The binder covers a largely β-stranded surface of the flagellar protein FlbD from Chlamydiia. A strand bearing charged and aliphatic side chains runs through the site, bordered by further strand residues and by loops.

Target sequence: MIRLTKFTGEEFFLNPDTVKSIEDVGDTVLTLVTGERLLIQESPEKFRKMFIAYKKELYMSALVSPDVPNMMAVQAGHGESNGH

Starting binder, a nanobody (VHH): DVQLVESGGGLVQAGGSLRVSCAASGRGARFLIMGWFRQAPGKEREFVAAIDTLLGTTYYADSVKGRFTISRDSAKNTVYLQMNSLKPEDTAVYYCAAGYATRPGRPDLEDLYDYWGQGTQVTVSS

Predicted structure:
């Protein structure tokens, strides 16, 4: 889950794997795989960085878990473990 | 300070026409959906019409389809409801609503609408 901000300023959590696309149309529009659309305050670039940080955190957790194989063939970039 | 202001309500004879307007103003008055709901005395508020502001797609309740037309002037940030062939059962307070989210095929979900106008009375006499 990542923390995003509705256009009203209210915060919410979103599973970023449900996002089909993100567009700047003067404002940031998320389109979900369900076809749902919403305006958010975060820019497409900020969302992209948050998604990378989310994926990095998941893979780093997998590295230390005995139940999940090491999957570090993937981009382990600089990202915030507890990011906004 | 988003505001939705309805105007154009009034008294009209059955079979007549009326156009109501909703002007959106203020910071953040850029929406994905704008529309109209109505509430008759003793009834729950019901969906009337909506327009998707990016795609221009329009939606209508079955009870008004073919008689009502929703349109938008993006330069004025204003949405209109042209109501033709009015019936006494169209008598209601008409509310403008606008929101920052959409769900496919569900313009009727009131939870999608973040701001609501004060309402304008439409009265259709028999």
């Amino acid at each position: 889950m990542i923390r995003l901000t509705k256009f009203t300023g209210e915060e919410f959590f979103l599973n970023p794997d449900t996002v089909k696309s993100i567009e700047d149309v003067g404002d940031t529009v998320l389109t979900l795989v369900t076809g749902e659309r919403l305006l958010i305050q975060e820019s497409p670039e900020k969302f992209r960085k948050m998604f990378i940080a989310y994926k990095k955190e998941l893979y780093m957790s997998a590295l230390v878990s005995p139940d999940v194989p090491n999957m570090m063939a993937v981009q382990a970039g600089h990202g915030e473990s507890n990011g906004h | 300070d988003v505001q939705l202001v309805e105007s154009g309500g009034g008294l009209v004879q059955a079979g007549g026409s009326l156009r109501v307007s909703c002007a959106a103003s203020g910071r953040g008055a850029r929406f994905l959906i704008m529309g109209w709901f109505r509430q008759a005395p003793g009834k729950e508020r019901e969906f009337v019409a909506a327009i998707d502001t990016l795609l221009g797609t329009t939606y209508y309740a079955d009870s008004v389809k073919g008689r009502f037309t929703i349109s938008r002037d993006s330069a004025k940030n204003t949405v209109y409801l042209q109501m033709n062939s009015l019936k006494p059962e169209d008598t209601a307070v008409y509310y403008c609503a606008a929101g920052y989210a959409t769900r496919p095929g569900r313009p009727d979900l009131e939870d999608l609408y973040d701001y609501w106008g004060q309402g304008t009375q439409v009265t259709v006499s028999s």

Numbering is sequential along each chain rather than by an antibody scheme. Initially, the binder's CDR3 lies along target Gly35 to Leu39 and reaches target Phe7 and Thr8. CDR1 meets target Asp27 and Arg37 to Leu39, while CDR2 meets target Val25 and Arg37. All structures and binding outcomes here are predicted, not measured. Every change is made in the binder, and each variant is compared with the template, the best design up to that point.

## Variant 1: Tyr100Trp

Due to Tyr100Trp, the predicted interaction is undermined. In CDR3, Tyr100 packs against target Phe7, Thr8 and Leu39 and forms a backbone hydrogen bond with Leu39. Tryptophan keeps the Leu39 contacts but trades Phe7 and Thr8 for target Lys6 and Phe12, while binder Ala101 loses target Leu38. The larger ring probably fits poorly beside the loop. The starting design remains the template.

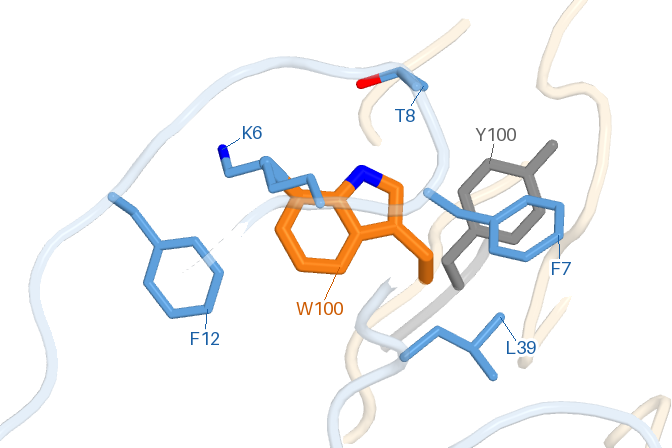
Tyr100Trp with target Lys6, Phe7, Thr8, Phe12 and Leu39; close-ups show the old side chain in gray, the new one in orange and target residues in blue. Throughout, dashed lines are the polar contacts of just the one model drawn; the text goes by what most predictions agree on, which may be fewer bonds.

## Variant 2: Phe31Leu + Leu32Trp

As for Phe31Leu + Leu32Trp, the binder is expected to bind far worse, and the pair is discarded. Within CDR1, Phe31 only grazes target Leu39, whereas Leu32 rests on target Arg37, Leu38 and Leu39. The variant yields no reliable bound structure. Crowding by tryptophan is a plausible cause, although the changes are not separated.

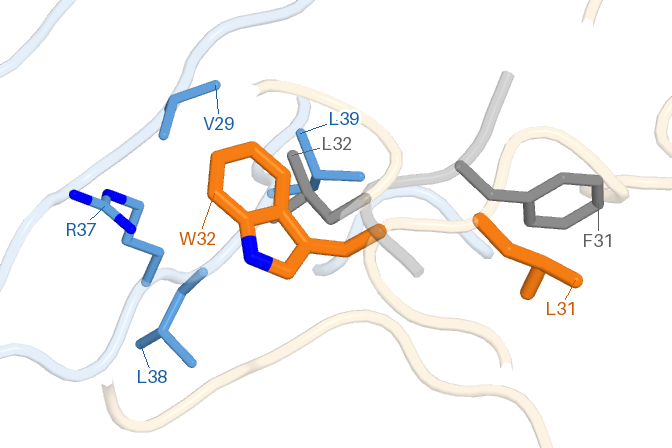
Phe31Leu + Leu32Trp with target Val29, Arg37, Leu38 and Leu39.

## Variant 3: Leu54Gln + Thr102Val

With Leu54Gln + Thr102Val, the predicted affinity rises. In CDR2, position 54 exchanges packing on target Val25 for a hydrogen bond to target Arg37, and binder Leu55 now lies against that arginine too. In CDR3, valine preserves the backbone hydrogen bond from position 102 to Arg37. A polar amide may suit the arginine's surroundings, but either change could supply the gain. Both enter the template.

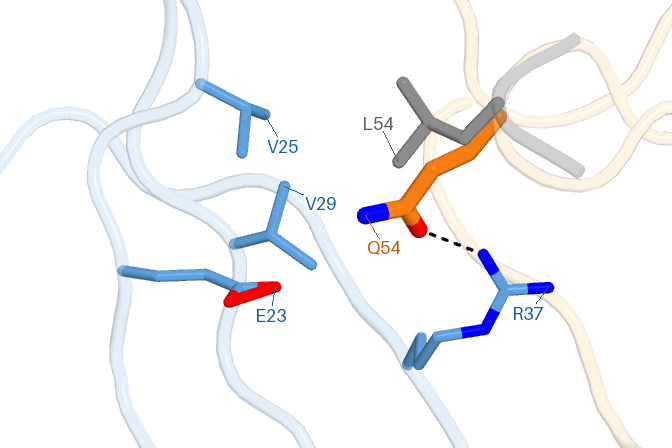
Leu54Gln with target Glu23, Val25, Val29 and Arg37.

## Variant 4: Leu55Thr

The Leu55Thr variant brings neither gain nor loss in modelled binding. The shorter threonine gives up leucine's packing on target Arg37, and binder Asp114 loses its contact with target Thr8. Neither contact seems to contribute much here. The template keeps leucine.

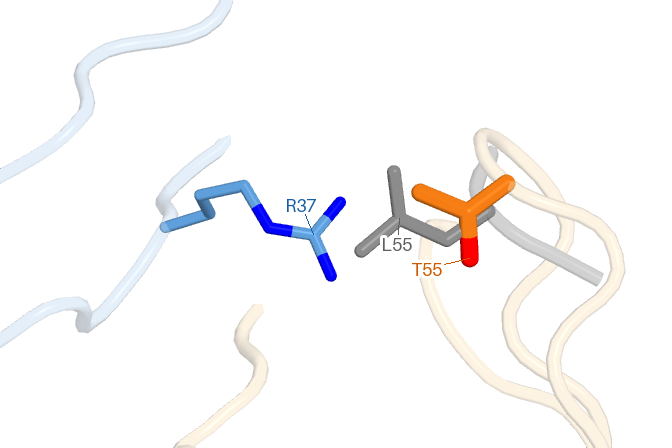
Leu55Thr with target Arg37.

## Variant 5: Gln54Leu + Pro104Gly

For Gln54Leu + Pro104Gly, the computed verdict is a severely impaired binder. Leucine returns to target Val25, forfeiting the hydrogen bond to target Arg37. In CDR3, Pro104 packs on target Gly35 and Glu36, whereas glycine makes no lasting contact and may also loosen the loop. Both losses could matter, and neither change is retained.

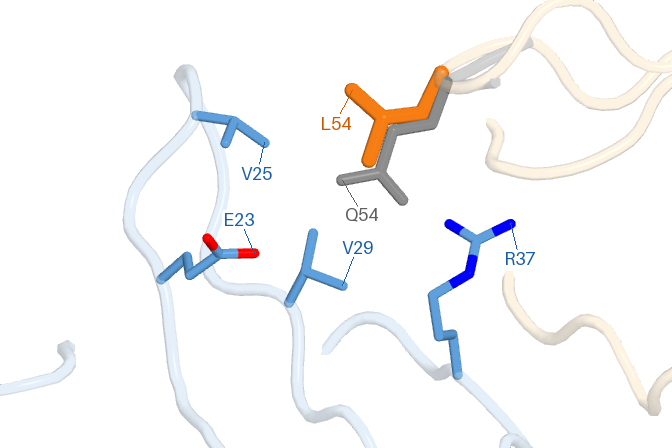
Gln54Leu with target Glu23, Val25, Val29 and Arg37.

## Variant 6: Phe31Met + Tyr100Phe

Due to Phe31Met + Tyr100Phe, the interaction weakens in the prediction, so the template stands. Methionine loses the faint contact with target Leu39. Phenylalanine at 100 lacks tyrosine's hydroxyl yet preserves the packing on target Phe7, Thr8 and Leu39 and the backbone hydrogen bond. These small differences do not explain the decline.

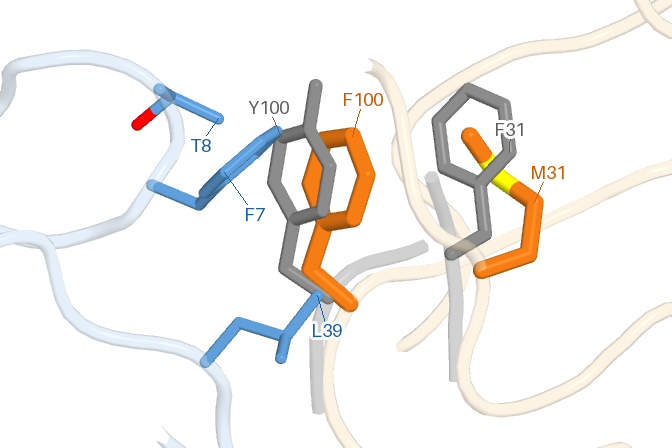
Phe31Met + Tyr100Phe with target Phe7, Thr8 and Leu39.

## Variant 7: Arg30Ile + Gln54Trp

As for Arg30Ile + Gln54Trp, the binder ends up with poorer predicted binding. Arg30 in CDR1 packs on target Phe7 and forms a salt bridge with target Asp27; isoleucine merely brushes Asp27 and target Leu39. Tryptophan at 54 settles on target Val25 without glutamine's hydrogen bond to target Arg37. Hydrophobic side chains apparently fail to replace these polar interactions, and the pair is dropped.

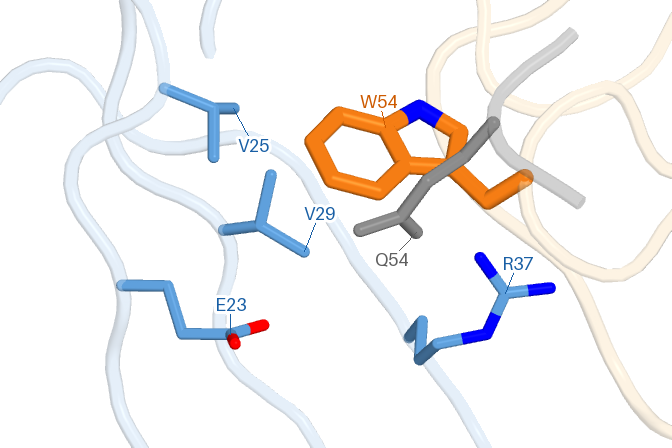
Gln54Trp with target Glu23, Val25, Val29 and Arg37.

## Variant 8: Leu32Asn + Tyr100Glu

With Leu32Asn + Tyr100Glu, the expected affinity falls sharply, and no dependable complex is modelled. In the template, Leu32 covers target Val29 and Arg37 to Leu39, and Tyr100 also packs on Leu39. Placing an amide and a negative charge against this largely nonpolar patch probably costs hydrophobic packing and favorable hydration. Neither change is kept.

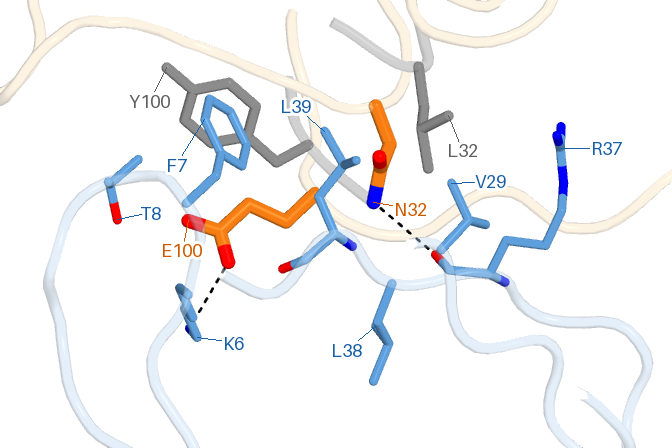
Leu32Asn + Tyr100Glu with target Lys6, Phe7, Thr8, Val29, Arg37, Leu38 and Leu39.

## Variant 9: Val102Pro

The Val102Pro variant is predicted to bind far worse and is set aside. Val102 makes a backbone hydrogen bond with target Arg37, whereas the proline design cannot be placed on the target with confidence. Proline lacks an amide hydrogen and restricts the backbone, so it likely disrupts the pairing of CDR3 with the target strand.

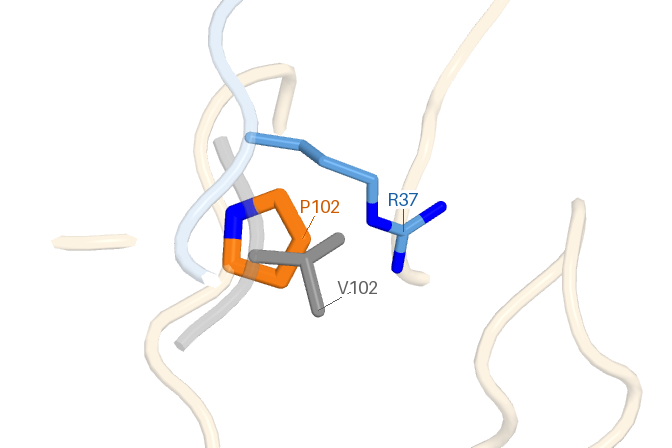
Val102Pro with target Arg37.

## Variant 10: Val102Ala

For Val102Ala, the modelled result is an impaired binder. The backbone hydrogen bond to target Arg37 survives, which points to a role for the side chain. Valine's β-branching favors an extended backbone and offers more nonpolar surface, either of which could account for the difference. Valine stays in the template.

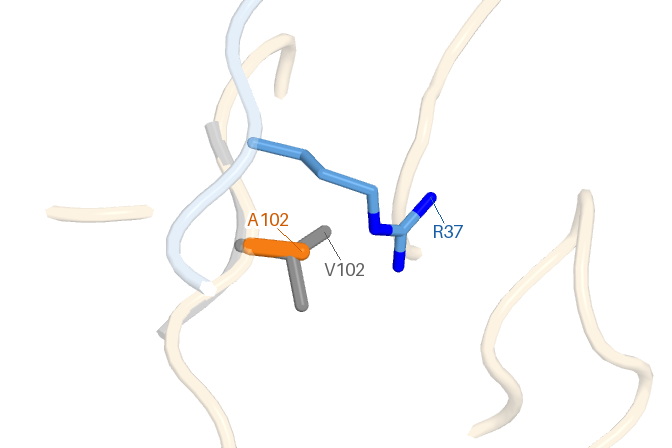
Val102Ala with target Arg37.

## Variant 11: Leu55Val + Arg103Lys

After Leu55Val + Arg103Lys, the predicted interaction is essentially undisturbed. Valine scarcely reaches target Arg37. In CDR3, lysine still packs on target Glu36 but lacks the salt bridge made by Arg103, suggesting that this bridge is dispensable here. The template is unchanged.

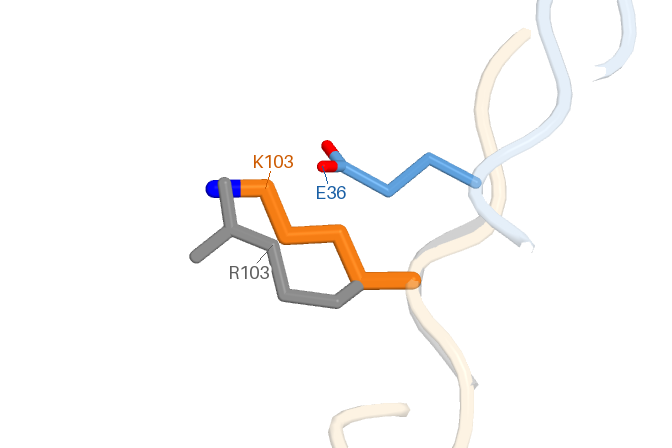
Arg103Lys with target Glu36.

## Variant 12: Tyr100Gln

As for Tyr100Gln, the binder is expected to bind about as well as before. Glutamine retains packing on target Phe7 and Leu39 and the backbone bond to Leu39, while adding hydrogen bonds to the backbone of target Phe7 and Thr8. Binder Tyr115 also comes to rest on Thr8. These additions may offset the missing ring, but tyrosine remains in the template.

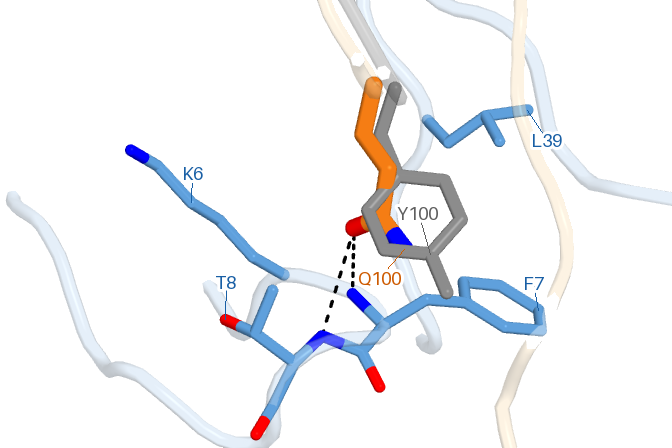
Tyr100Gln with target Lys6, Phe7, Thr8 and Leu39.

## Variant 13: Leu32Ile + Arg103Lys

With Leu32Ile + Arg103Lys, the computed affinity falls, and the pair is not adopted. Isoleucine keeps target Arg37 and Leu39 but loses target Val29 and Leu38. Lysine again lacks the salt bridge to target Glu36. Because Arg103Lys is tolerated in variant 11, the altered branching at position 32 is the likelier cause.

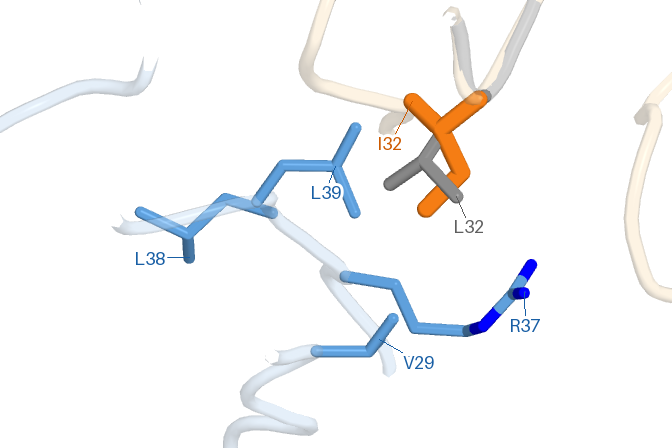
Leu32Ile with target Val29, Arg37, Leu38 and Leu39.

## Variant 14: Leu55Phe + Tyr115Val

The Leu55Phe + Tyr115Val variant is predicted to bind better and becomes the template. Phenylalanine packs on target Arg37 as leucine does, and an aromatic face can interact favorably with a guanidinium group. In CDR3, valine loses the marginal contact of Tyr115 with target Thr8, and binder Asp114 also leaves Thr8. Better packing on the arginine is plausible, but neither change is tested alone.

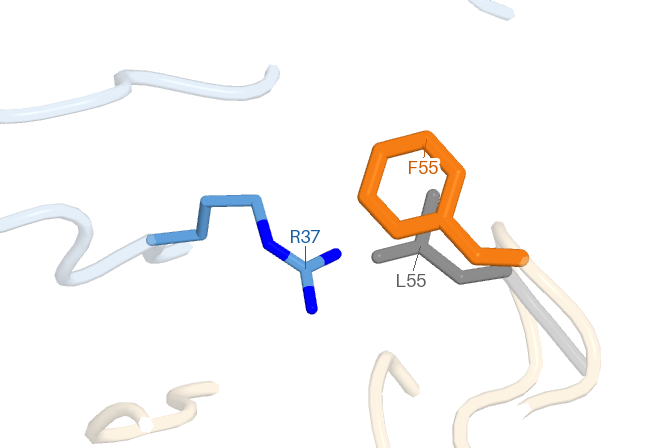
Leu55Phe with target Arg37.

## Variant 15: Val102Thr + Pro104Gly

For Val102Thr + Pro104Gly, the prediction is a greatly impaired binder. Threonine keeps the backbone pairing with target Arg37 and adds a hydrogen bond to that residue's backbone, while glycine loses the packing on target Gly35 and Glu36. Variant 5 shares Pro104Gly and the large decline, implicating the proline, although both variants also undo a change from variant 3. The template is retained.

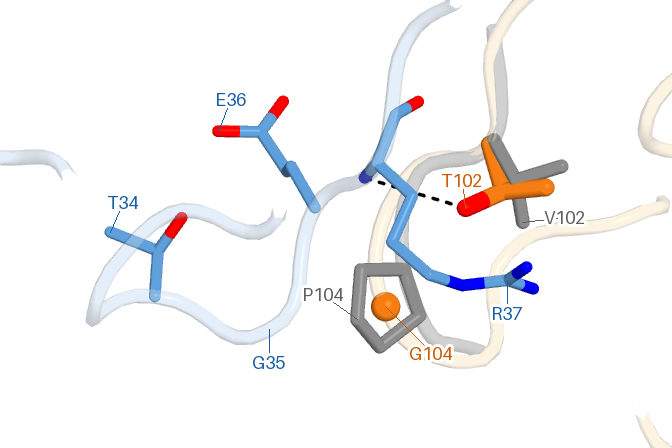
Val102Thr + Pro104Gly with target Thr34, Gly35, Glu36 and Arg37.

## Variant 16: Leu32Phe + Gln54Trp

Due to Leu32Phe + Gln54Trp, the modelled interaction is badly undermined, with no credible binding arrangement. The changes replace the leucine seated on target Val29 and Arg37 to Leu39, and the glutamine that now hydrogen-bonds to both target Glu23 and Arg37. Gln54Trp still permits a complex in variant 7, so crowding at position 32 seems the larger problem. Both are discarded.

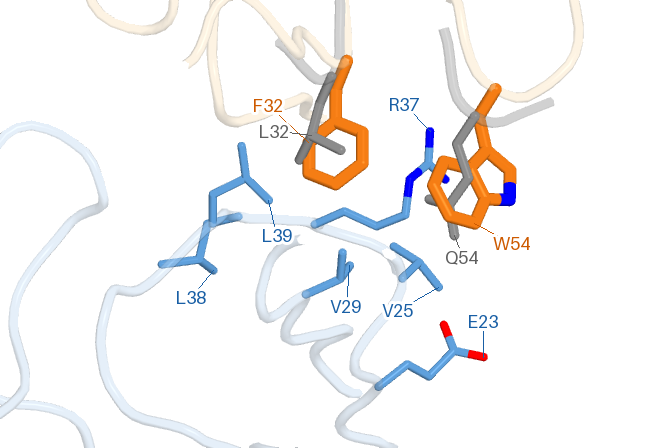
Leu32Phe + Gln54Trp with target Glu23, Val25, Val29, Arg37, Leu38 and Leu39.

## Variant 17: Arg30Tyr + Leu32Tyr

As for Arg30Tyr + Leu32Tyr, predicted binding ends up far worse, and the template stands. The position of the binder on the target becomes uncertain. Arg30 packs on target Gly26 and Asp27, and tyrosine cannot reproduce its salt bridge to Asp27. At position 32, another aromatic ring probably overfills the space beside target Arg37 to Leu39.

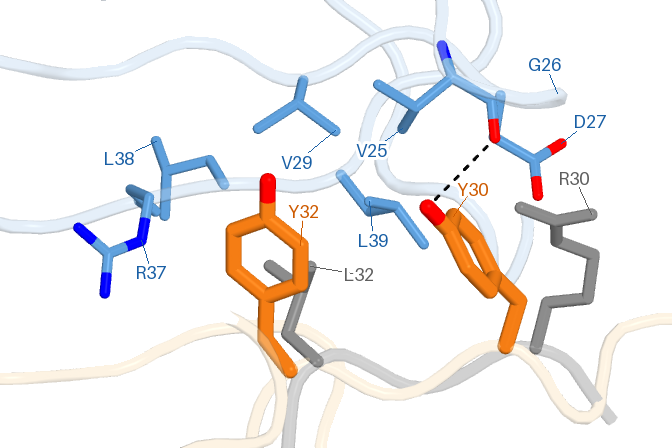
Arg30Tyr + Leu32Tyr with target Val25, Gly26, Asp27, Val29, Arg37, Leu38 and Leu39.

## Variant 18: Gly28Leu

With Gly28Leu, the predicted affinity rises. Gly28 in CDR1 hardly meets target Phe7, whereas leucine packs on both Phe7 and target Thr8. Binder Arg30 also regains contact with Phe7. The added side chain appears to cover nonpolar surface that glycine leaves open, and the change is carried forward.

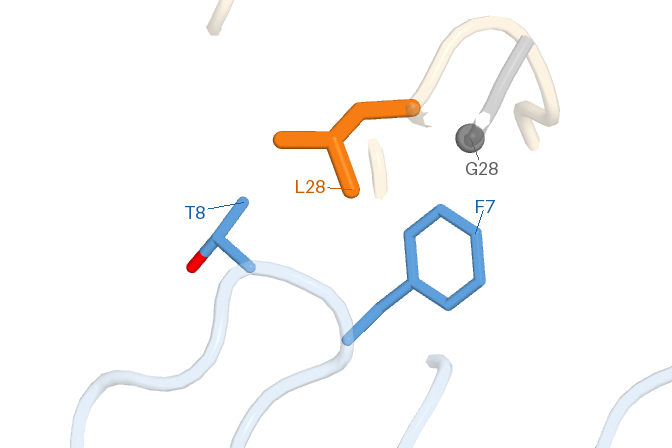
Gly28Leu with target Phe7 and Thr8.

## Resulting design and requirements of the site

The best design is variant 18, which carries Gly28Leu + Leu54Gln + Leu55Phe + Thr102Val + Tyr115Val. Its interface is modelled with confidence, and it is predicted to bind far better than the starting nanobody.

Final sequence: DVQLVESGGGLVQAGGSLRVSCAASGRLARFLIMGWFRQAPGKEREFVAAIDTQFGTTYYADSVKGRFTISRDSAKNTVYLQMNSLKPEDTAVYYCAAGYAVRPGRPDLEDLYDVWGQGTQVTVSS

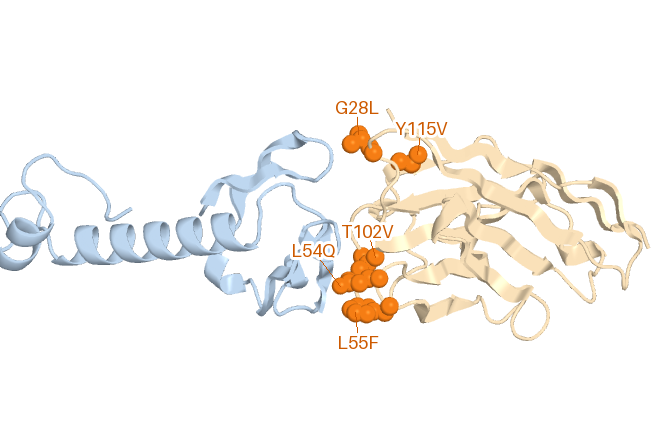
The whole final complex, with the target in pale blue, the binder in pale orange and side chains that differ from the start as orange spheres.

The predictions favor a binder that pairs its backbone with target Arg37 and Leu39 through CDR3 positions 102 and 100. Valine is preferred to alanine at 102, and proline should be avoided there. Proline does appear valuable at 104, against target Gly35 and Glu36, whereas Arg103 seems able to give way to lysine. Position 100 accepts tyrosine or glutamine, but tryptophan is disfavored.

In CDR1, the models favor leucine at 32, over target Val29 and Arg37 to Leu39. Every aromatic, polar or β-branched replacement tried there accompanies weaker predicted binding, though always alongside a second change. Leucine at 28 improves coverage of target Phe7 and Thr8, and arginine at 30 complements target Asp27.

In CDR2, the favored arrangement surrounds target Arg37 with a salt bridge from Asp52, which is never varied, a hydrogen bond from Gln54 and packing from Phe55. Gln54 also reaches target Glu23, and designs that put a hydrophobic residue in its place fare worse. Overall, the predictions favor intact strand pairing, polar partners for the target's charges and added hydrophobic bulk at the edges of the site rather than at its center.